Client: The target is an HMA domain-containing protein from a Flavobacteriales bacterium: MFSRLFHKGVWIALVLCSTVPVAAQEGRHQVQAVVDGVRSPQHAHQAAVLIRQLPGVDMGRVDHNTRNLLLHLDPASPVTQAQLEQVIAPLGMSLRCYRRGPIDGTPFRHLDPRTCGQAPADR

The starting nanobody, numbered sequentially along its chain, is: QVQLVESGGGLVQPGGRLRLSCAASGFAFPLYYIQWYRQSPGTERELVAAILIPFGLTDYGDSVKGRFTISRDNAKTTVYLEMNSLKPEDTATYYCSALRKEDQYWGRGTQVTVSS

Computed backbone of the complex, before any changes:
């Protein structure tokens, strides 16, 4: 462990050499979920406009064809799954397979609405 | 049951201002998506503005952004549409609508006419 935070003369070298800012590299979180009840691209757009106004959301999409929801959030954003569900419920929508985590450079992959939440192929 | 009553429509000159009201009642839950739609003869209804109660999240049609403002009273029983810088193309019947899950309710509409 490096004492890079408060020690003189050492912290500069740590900053230059480091992938230490992996968590600080993006400084953002991603939410991904499946949205049930999306009837059209216009309907999906209505949901996205509301979601983008939630605190700390800097990108939000709802896709009618893939039925995926994707958000990019400030890590400090207080947005919860329950709050997202309340925002979209009046539109007749609901969420499944909700996950939130840091954006870490892993290639993006859509959730499959037919299989998300299924147990691994195990006997 | 759910009831929606619009008021505040009328005749106004171009550049003028109107405020429409939608008095909403009969909701069993505190969460509503209240919308204003408008329709001119020979056209499809178009979304003008919407507000998600109680969060206050809003949406606006592109043609009215910056000119119209949707809001609610503190008691959350009336939704307003403040219309500024009115143009002849804003002439339409304006409808209040409430959406909750898969149920959609409509008022009878109020006429707005923008004409010299």

Consultant: Every structure and binding outcome here is a computational prediction, not a measurement.

Client: Does Tyr33→Trp, in the nanobody's CDR1, improve recognition of the target?

Consultant: No, predicted recognition worsens sharply. Tyr33 rests against the target's Leu50 and Leu91, whereas the tryptophan candidate has no reliable binding mode. The larger ring may not fit between these helical leucines.

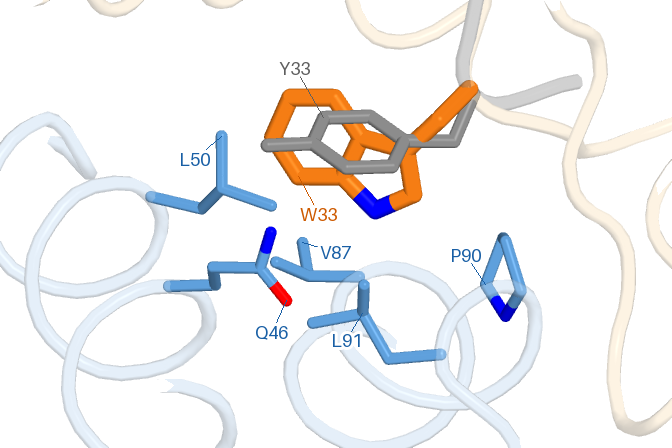
Tyr33→Trp overlaid on the earlier pose near target Leu50 and Leu91, with the old side chain gray, the new one orange and target residues blue. Dashes in these pictures mark polar contacts in a single prediction; the text counts only contacts that most of the models share.

Client: With Arg100→Tyr and Lys101→Ala in CDR3, does the candidate retain less affinity than the incumbent?

Consultant: Yes, far less is predicted. Arg100 only grazes target Pro90, while Lys101 forms a backbone-to-backbone hydrogen bond with it. The candidate cannot be placed with confidence, and neither mutation can be blamed alone.

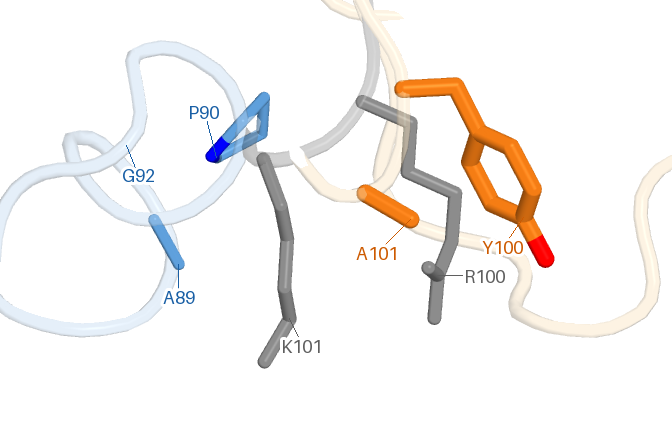
Arg100→Tyr and Lys101→Ala overlaid on the earlier pose near target Ala89 and Pro90.

Client: Would Tyr33→Leu tighten or loosen the grip?

Consultant: Tighten it, by prediction, so Leu33 joins the incumbent. It gives up target Leu50 but keeps Leu91. A smaller hydrophobic side chain may seat more comfortably here, even with less contact.

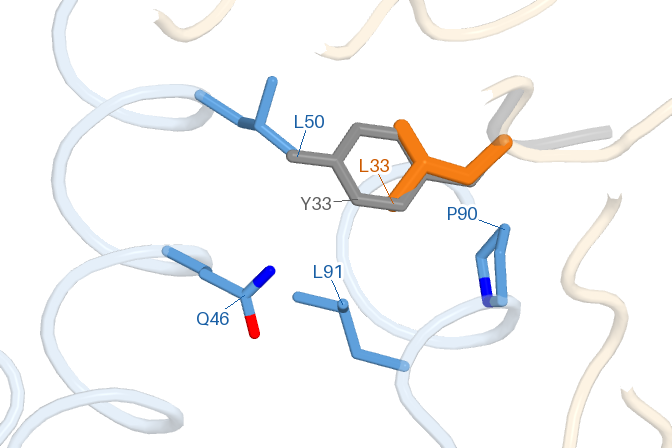
Tyr33→Leu near target Leu50 and Leu91.

Client: Do Phe55→His in CDR2 and Leu99→Ile in CDR3 improve recognition?

Consultant: No, it is modelled as much worse. Phe55 lies against target Gln86, and Leu99 against Pro90 and Leu91, but the candidate finds no dependable pose. Histidine's polarity or isoleucine's branching near the backbone could be responsible.

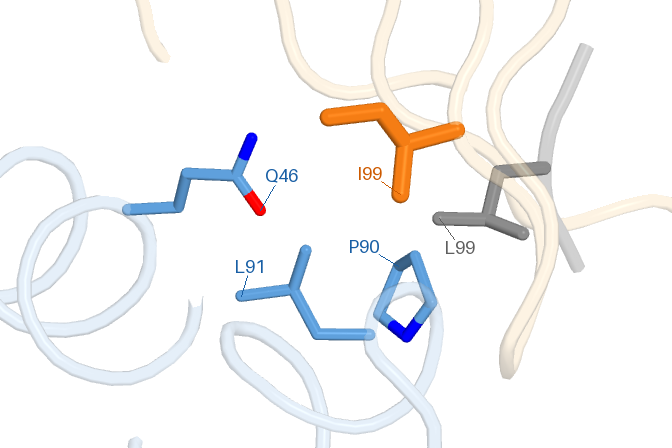
Leu99→Ile near target Pro90 and Leu91.

Client: Does the CDR2 mutation Asp59→Gly leave less affinity?

Consultant: Yes, much less is expected. Asp59 leans on target Val49, and with glycine the placement becomes uncertain. Removing the side chain forfeits that contact and may make the backbone too flexible.

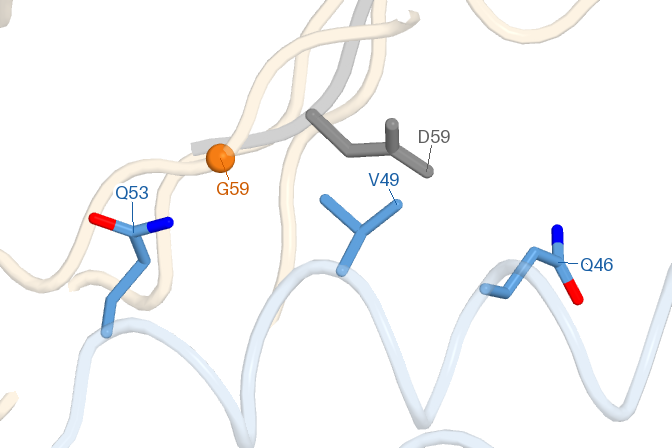
Asp59→Gly near target Val49.

Client: Would Phe55→Thr with Leu99→Ala tighten or loosen the grip?

Consultant: Loosen it greatly, the prediction says. No convincing complex emerges. Both side chains shrink, probably leaving too little to cover target Gln86, Pro90 and Leu91, though their shares cannot be separated.

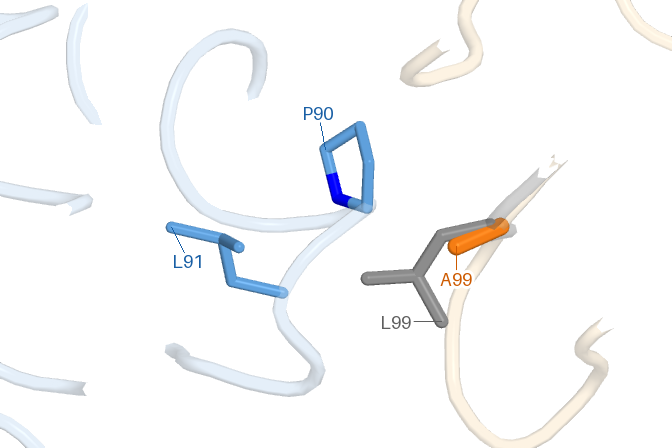
Leu99→Ala overlaid on the earlier pose near target Pro90 and Leu91.

Client: Does Leu31→Lys in CDR1 improve recognition?

Consultant: No, predicted recognition worsens. Leu31 sits against target Gln86 and Pro90, whereas lysine merely brushes Pro90. The nanobody's Leu99 also loses target Pro90 and Leu91, so hydrophobic packing seems to suffer in two loops.

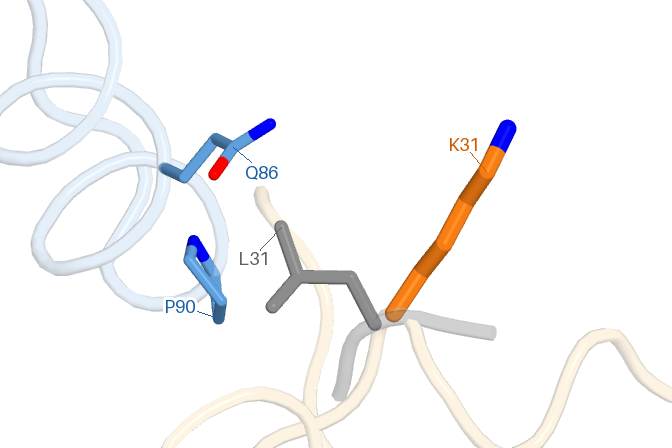
Leu31→Lys near target Gln86 and Pro90.

Client: Does the Lys101→Gly candidate retain less affinity?

Consultant: No, it is predicted to hold more, and Gly101 is carried forward. The hydrogen bond to target Pro90 survives, since it uses only backbone atoms. Contacts don't explain the gain, though glycine may let the loop bend more easily.

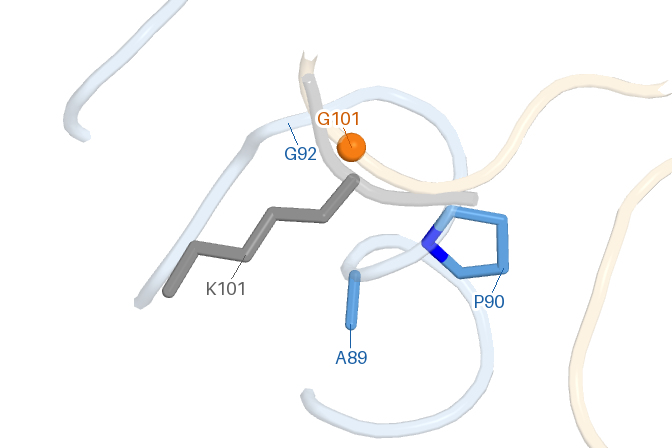
Lys101→Gly near target Pro90.

Client: Would Leu57→Ile in CDR2, with Gly101→Trp, tighten or loosen the grip?

Consultant: Loosen it severely in the model. Leu57 nestles among target Leu50, Gln53 and Val87, and Gly101 bonds to Pro90's backbone, but the candidate has no trustworthy pose. Either the altered branching or the added bulk could disturb a close fit.

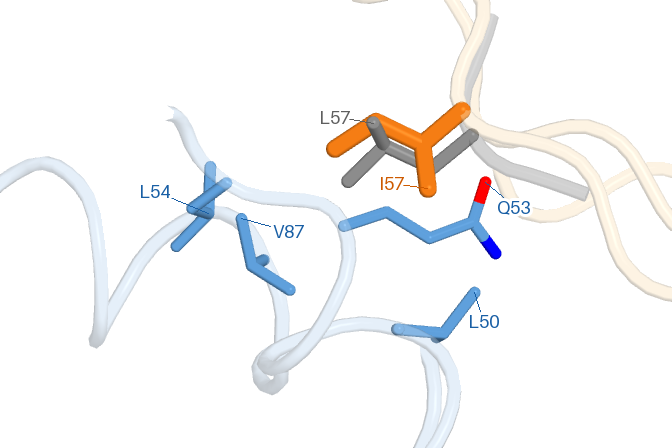
Leu57→Ile near target Leu50, Gln53 and Val87.

Client: Do Leu31→Lys and Arg100→Tyr together improve recognition?

Consultant: Yes, predicted recognition improves, and both enter the incumbent. Lys31 again gives up target Gln86 and only skims Pro90, but Tyr100 lies against Ala89 and Pro90, which arginine hardly reached. The nanobody's Gly101 adds a backbone bond to target Ala89, while its Leu33 and Phe55 pick up target Leu91 and Val87, respectively.

A ring against proline is favorable chemistry, but this pair doesn't isolate it. Both mutations appeared in poorer candidates earlier, so context seems to matter.

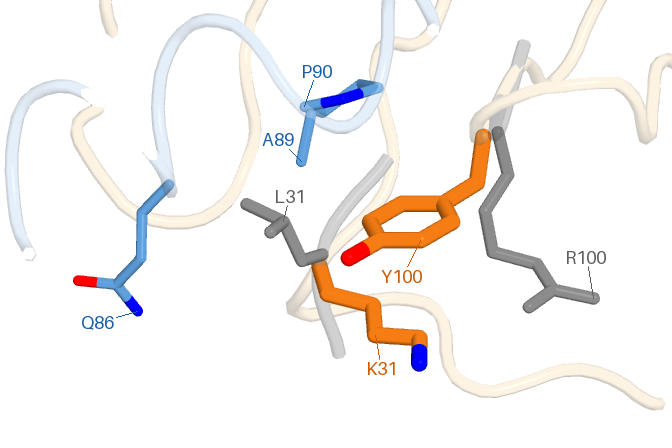
Leu31→Lys and Arg100→Tyr near target Gln86, Ala89 and Pro90.

Client: Does Phe55→Tyr leave less affinity?

Consultant: No, about the same is predicted, and Phe55 stays. Phenylalanine packs against target Gln86 and Val87; tyrosine keeps Val87 and hydrogen-bonds to Gln86. That bond may only repay the cost of displacing water.

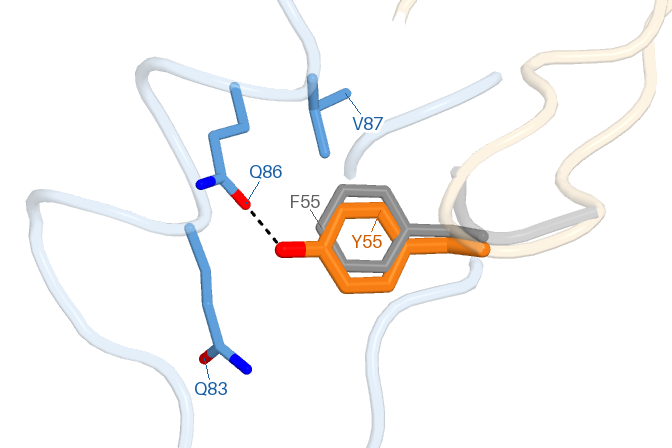
Phe55→Tyr near target Gln86 and Val87.

Client: Would Leu52→Thr with Asp59→Ser, both in CDR2, tighten or loosen the grip?

Consultant: Loosen it, as computed. Residue 52 trades target Val87 and Pro90 for Leu50, and Ser59 scarcely reaches target Val49. The nanobody's Leu33 gains target Pro90, but Gly101 loses its bond to target Ala89. The shorter side chains probably fill the interface less well.

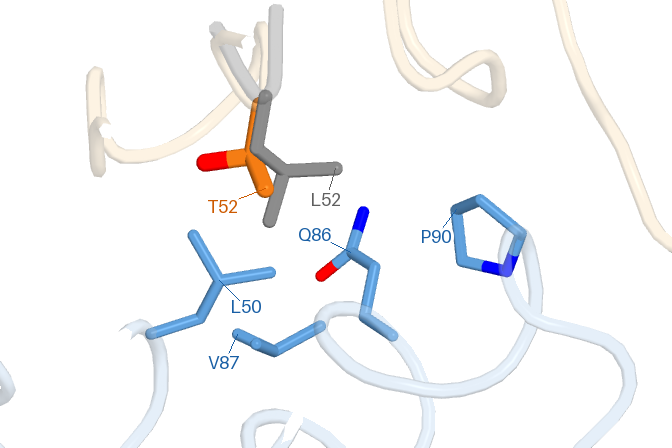
Leu52→Thr near target Leu50, Val87 and Pro90.

Client: Do Phe55→Gly and Gly101→Ala improve recognition?

Consultant: No, it is expected to worsen. Gly55 abandons target Gln86 and Val87, and Ala101 bonds to target Pro90 but not Ala89. The nanobody's Leu33 and Leu99 also lose target Leu91 and Pro90, respectively. Either mutation could contribute.

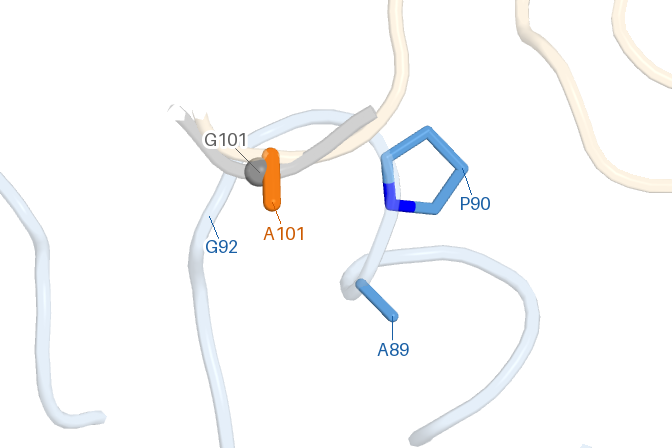
Gly101→Ala near target Ala89 and Pro90.

Client: With Leu33→Tyr and Gly101→Asp, is less affinity retained?

Consultant: Yes, less is predicted. Tyr33 adds target Leu50 to Leu91, and Asp101 touches target Gly92 while keeping the Pro90 bond. However, the Ala89 bond disappears, and the nanobody's Leu99 leaves Pro90. The new contacts apparently don't compensate.

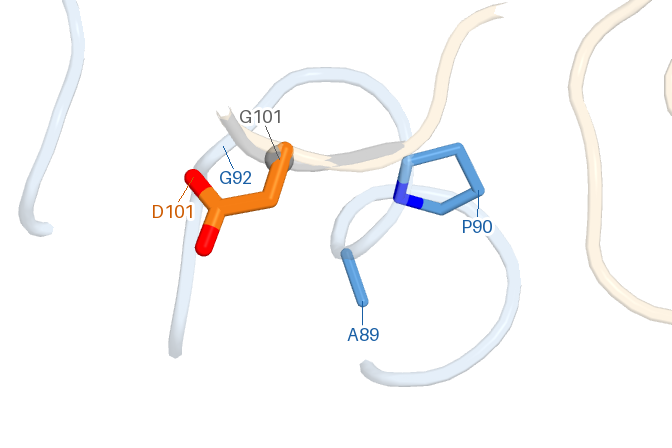
Gly101→Asp near target Ala89, Pro90 and Gly92.

Client: Would Asp59→Pro tighten or loosen the grip?

Consultant: Loosen it considerably, by prediction. Proline keeps target Val49 and adds Leu50, which the nanobody's Leu33 now touches too. But its Leu52 and Leu99 come off target Pro90, and Gly101 loses the bond to target Ala89. The rigid ring may tilt the nanobody away from that patch.

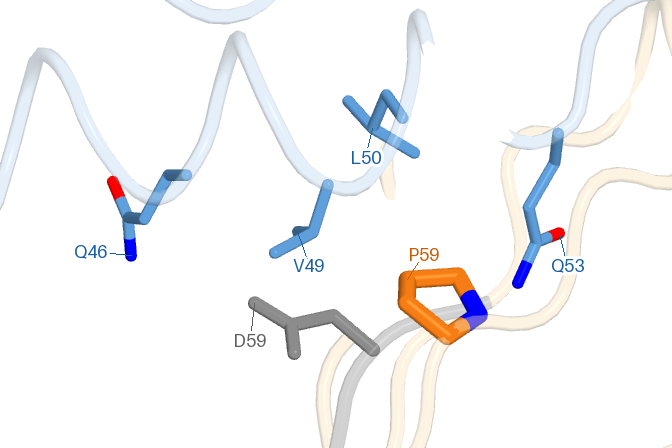
Asp59→Pro near target Val49 and Leu50.

Client: Does Gly101→Ile improve recognition?

Consultant: No, modelled recognition falls steeply. Isoleucine touches target Gly92 and keeps the Pro90 bond, but loses the one to Ala89. A bulky, branched side chain probably hinders the backbone's close approach.

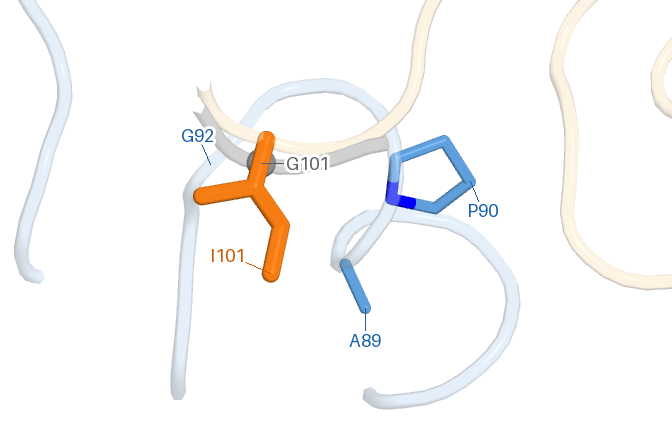
Gly101→Ile near target Ala89, Pro90 and Gly92.

Client: Does the Phe55→Ile candidate retain less affinity?

Consultant: Yes, far less is expected. Where phenylalanine rests on target Gln86 and Val87, isoleucine only grazes them and Leu54, although the nanobody's Pro54 now meets Gln86. Since tyrosine is tolerated, a flat ring seems to matter more than hydrophobicity alone.

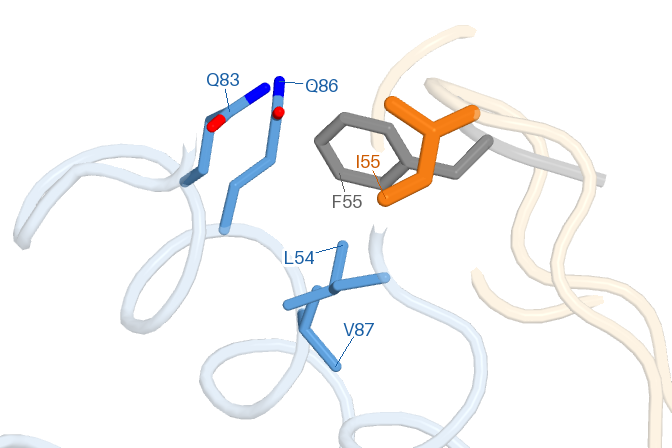
Phe55→Ile near target Leu54, Gln86 and Val87.

Client: Would Leu33→Gly tighten or loosen the grip?

Consultant: The prediction is a much looser grip. Glycine has no side chain to offer target Leu91, and no reliable pose remains. With tryptophan also poor and tyrosine behind leucine, this position appears to prefer a medium size.

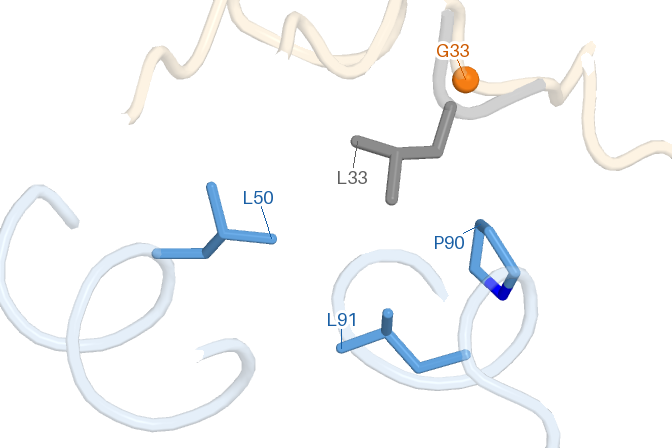
Leu33→Gly overlaid on the earlier pose near target Leu91.

Client: Do Leu33→Ile and Leu52→Phe improve recognition?

Consultant: No, predicted recognition worsens. Ile33 adds target Pro90 to Leu91, Phe52 adds target Gln86 to Val87 and Pro90, and the nanobody's Phe55 reaches target Leu54. Yet its Leu99 loses target Pro90, and Gly101 its bond to target Ala89. The pair may crowd CDR3 out of position.

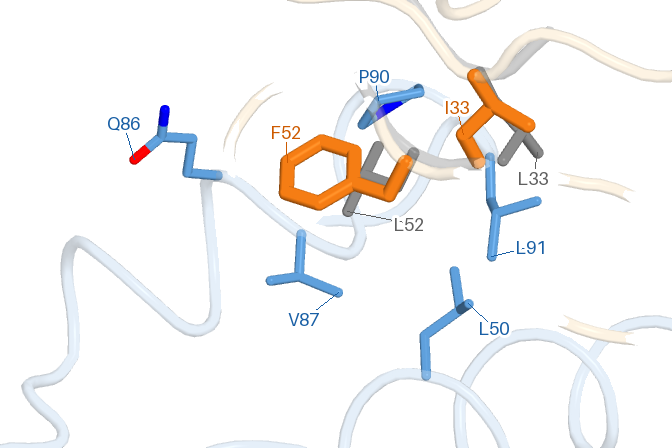
Leu33→Ile and Leu52→Phe near target Gln86, Val87, Pro90 and Leu91.

Client: Which design is best overall?

Consultant: The incumbent carrying Leu31→Lys, Tyr33→Leu, Arg100→Tyr and Lys101→Gly. It is predicted to bind far better than the start, with a confidently modelled interface.

Its sequence is: QVQLVESGGGLVQPGGRLRLSCAASGFAFPKYLIQWYRQSPGTERELVAAILIPFGLTDYGDSVKGRFTISRDNAKTTVYLEMNSLKPEDTATYYCSALYGEDQYWGRGTQVTVSS

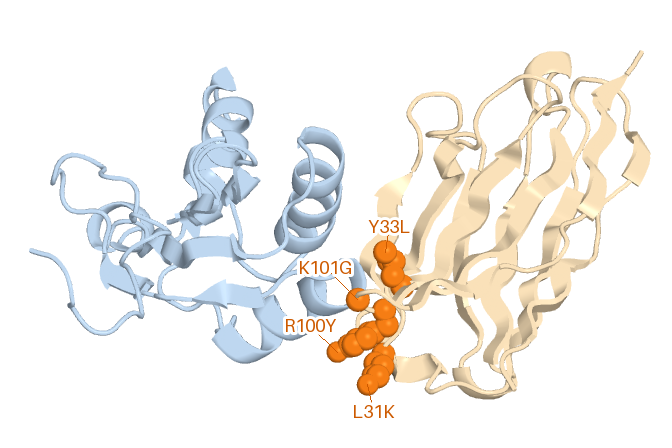
The final complex, with the target pale blue, the nanobody pale orange and the side chains that differ from the start as orange spheres.

Client: What does this target want from a binder?

Consultant: The predictions favor snug, mostly hydrophobic packing on its helical surface, together with backbone hydrogen bonds. In CDR1, they favor leucine at 33 against target Leu91. Lys31 contributes little contact and is supported only alongside Tyr100.

In CDR2, they favor an aromatic ring at 55, phenylalanine or tyrosine, over target Gln86 and Val87, and aspartate at 59 beside target Val49. Leu52 covers target Val87 and Pro90, and Leu57 covers target Leu50, Gln53 and Val87, while Thr58 makes a backbone hydrogen bond to that Gln53. In CDR3, Leu99 and Tyr100 rest on target Pro90, and glycine at 101 bonds to the backbone of target Ala89 and Pro90. The leucines at 52, 57 and 99 are replaced only in paired mutations, so their individual requirements are less certain.

The predictions disfavor tryptophan or glycine at 33, isoleucine at 55 or 101, and glycine or proline at 59. They also argue against gaining contacts elsewhere at the expense of the hold on target Ala89 and Pro90.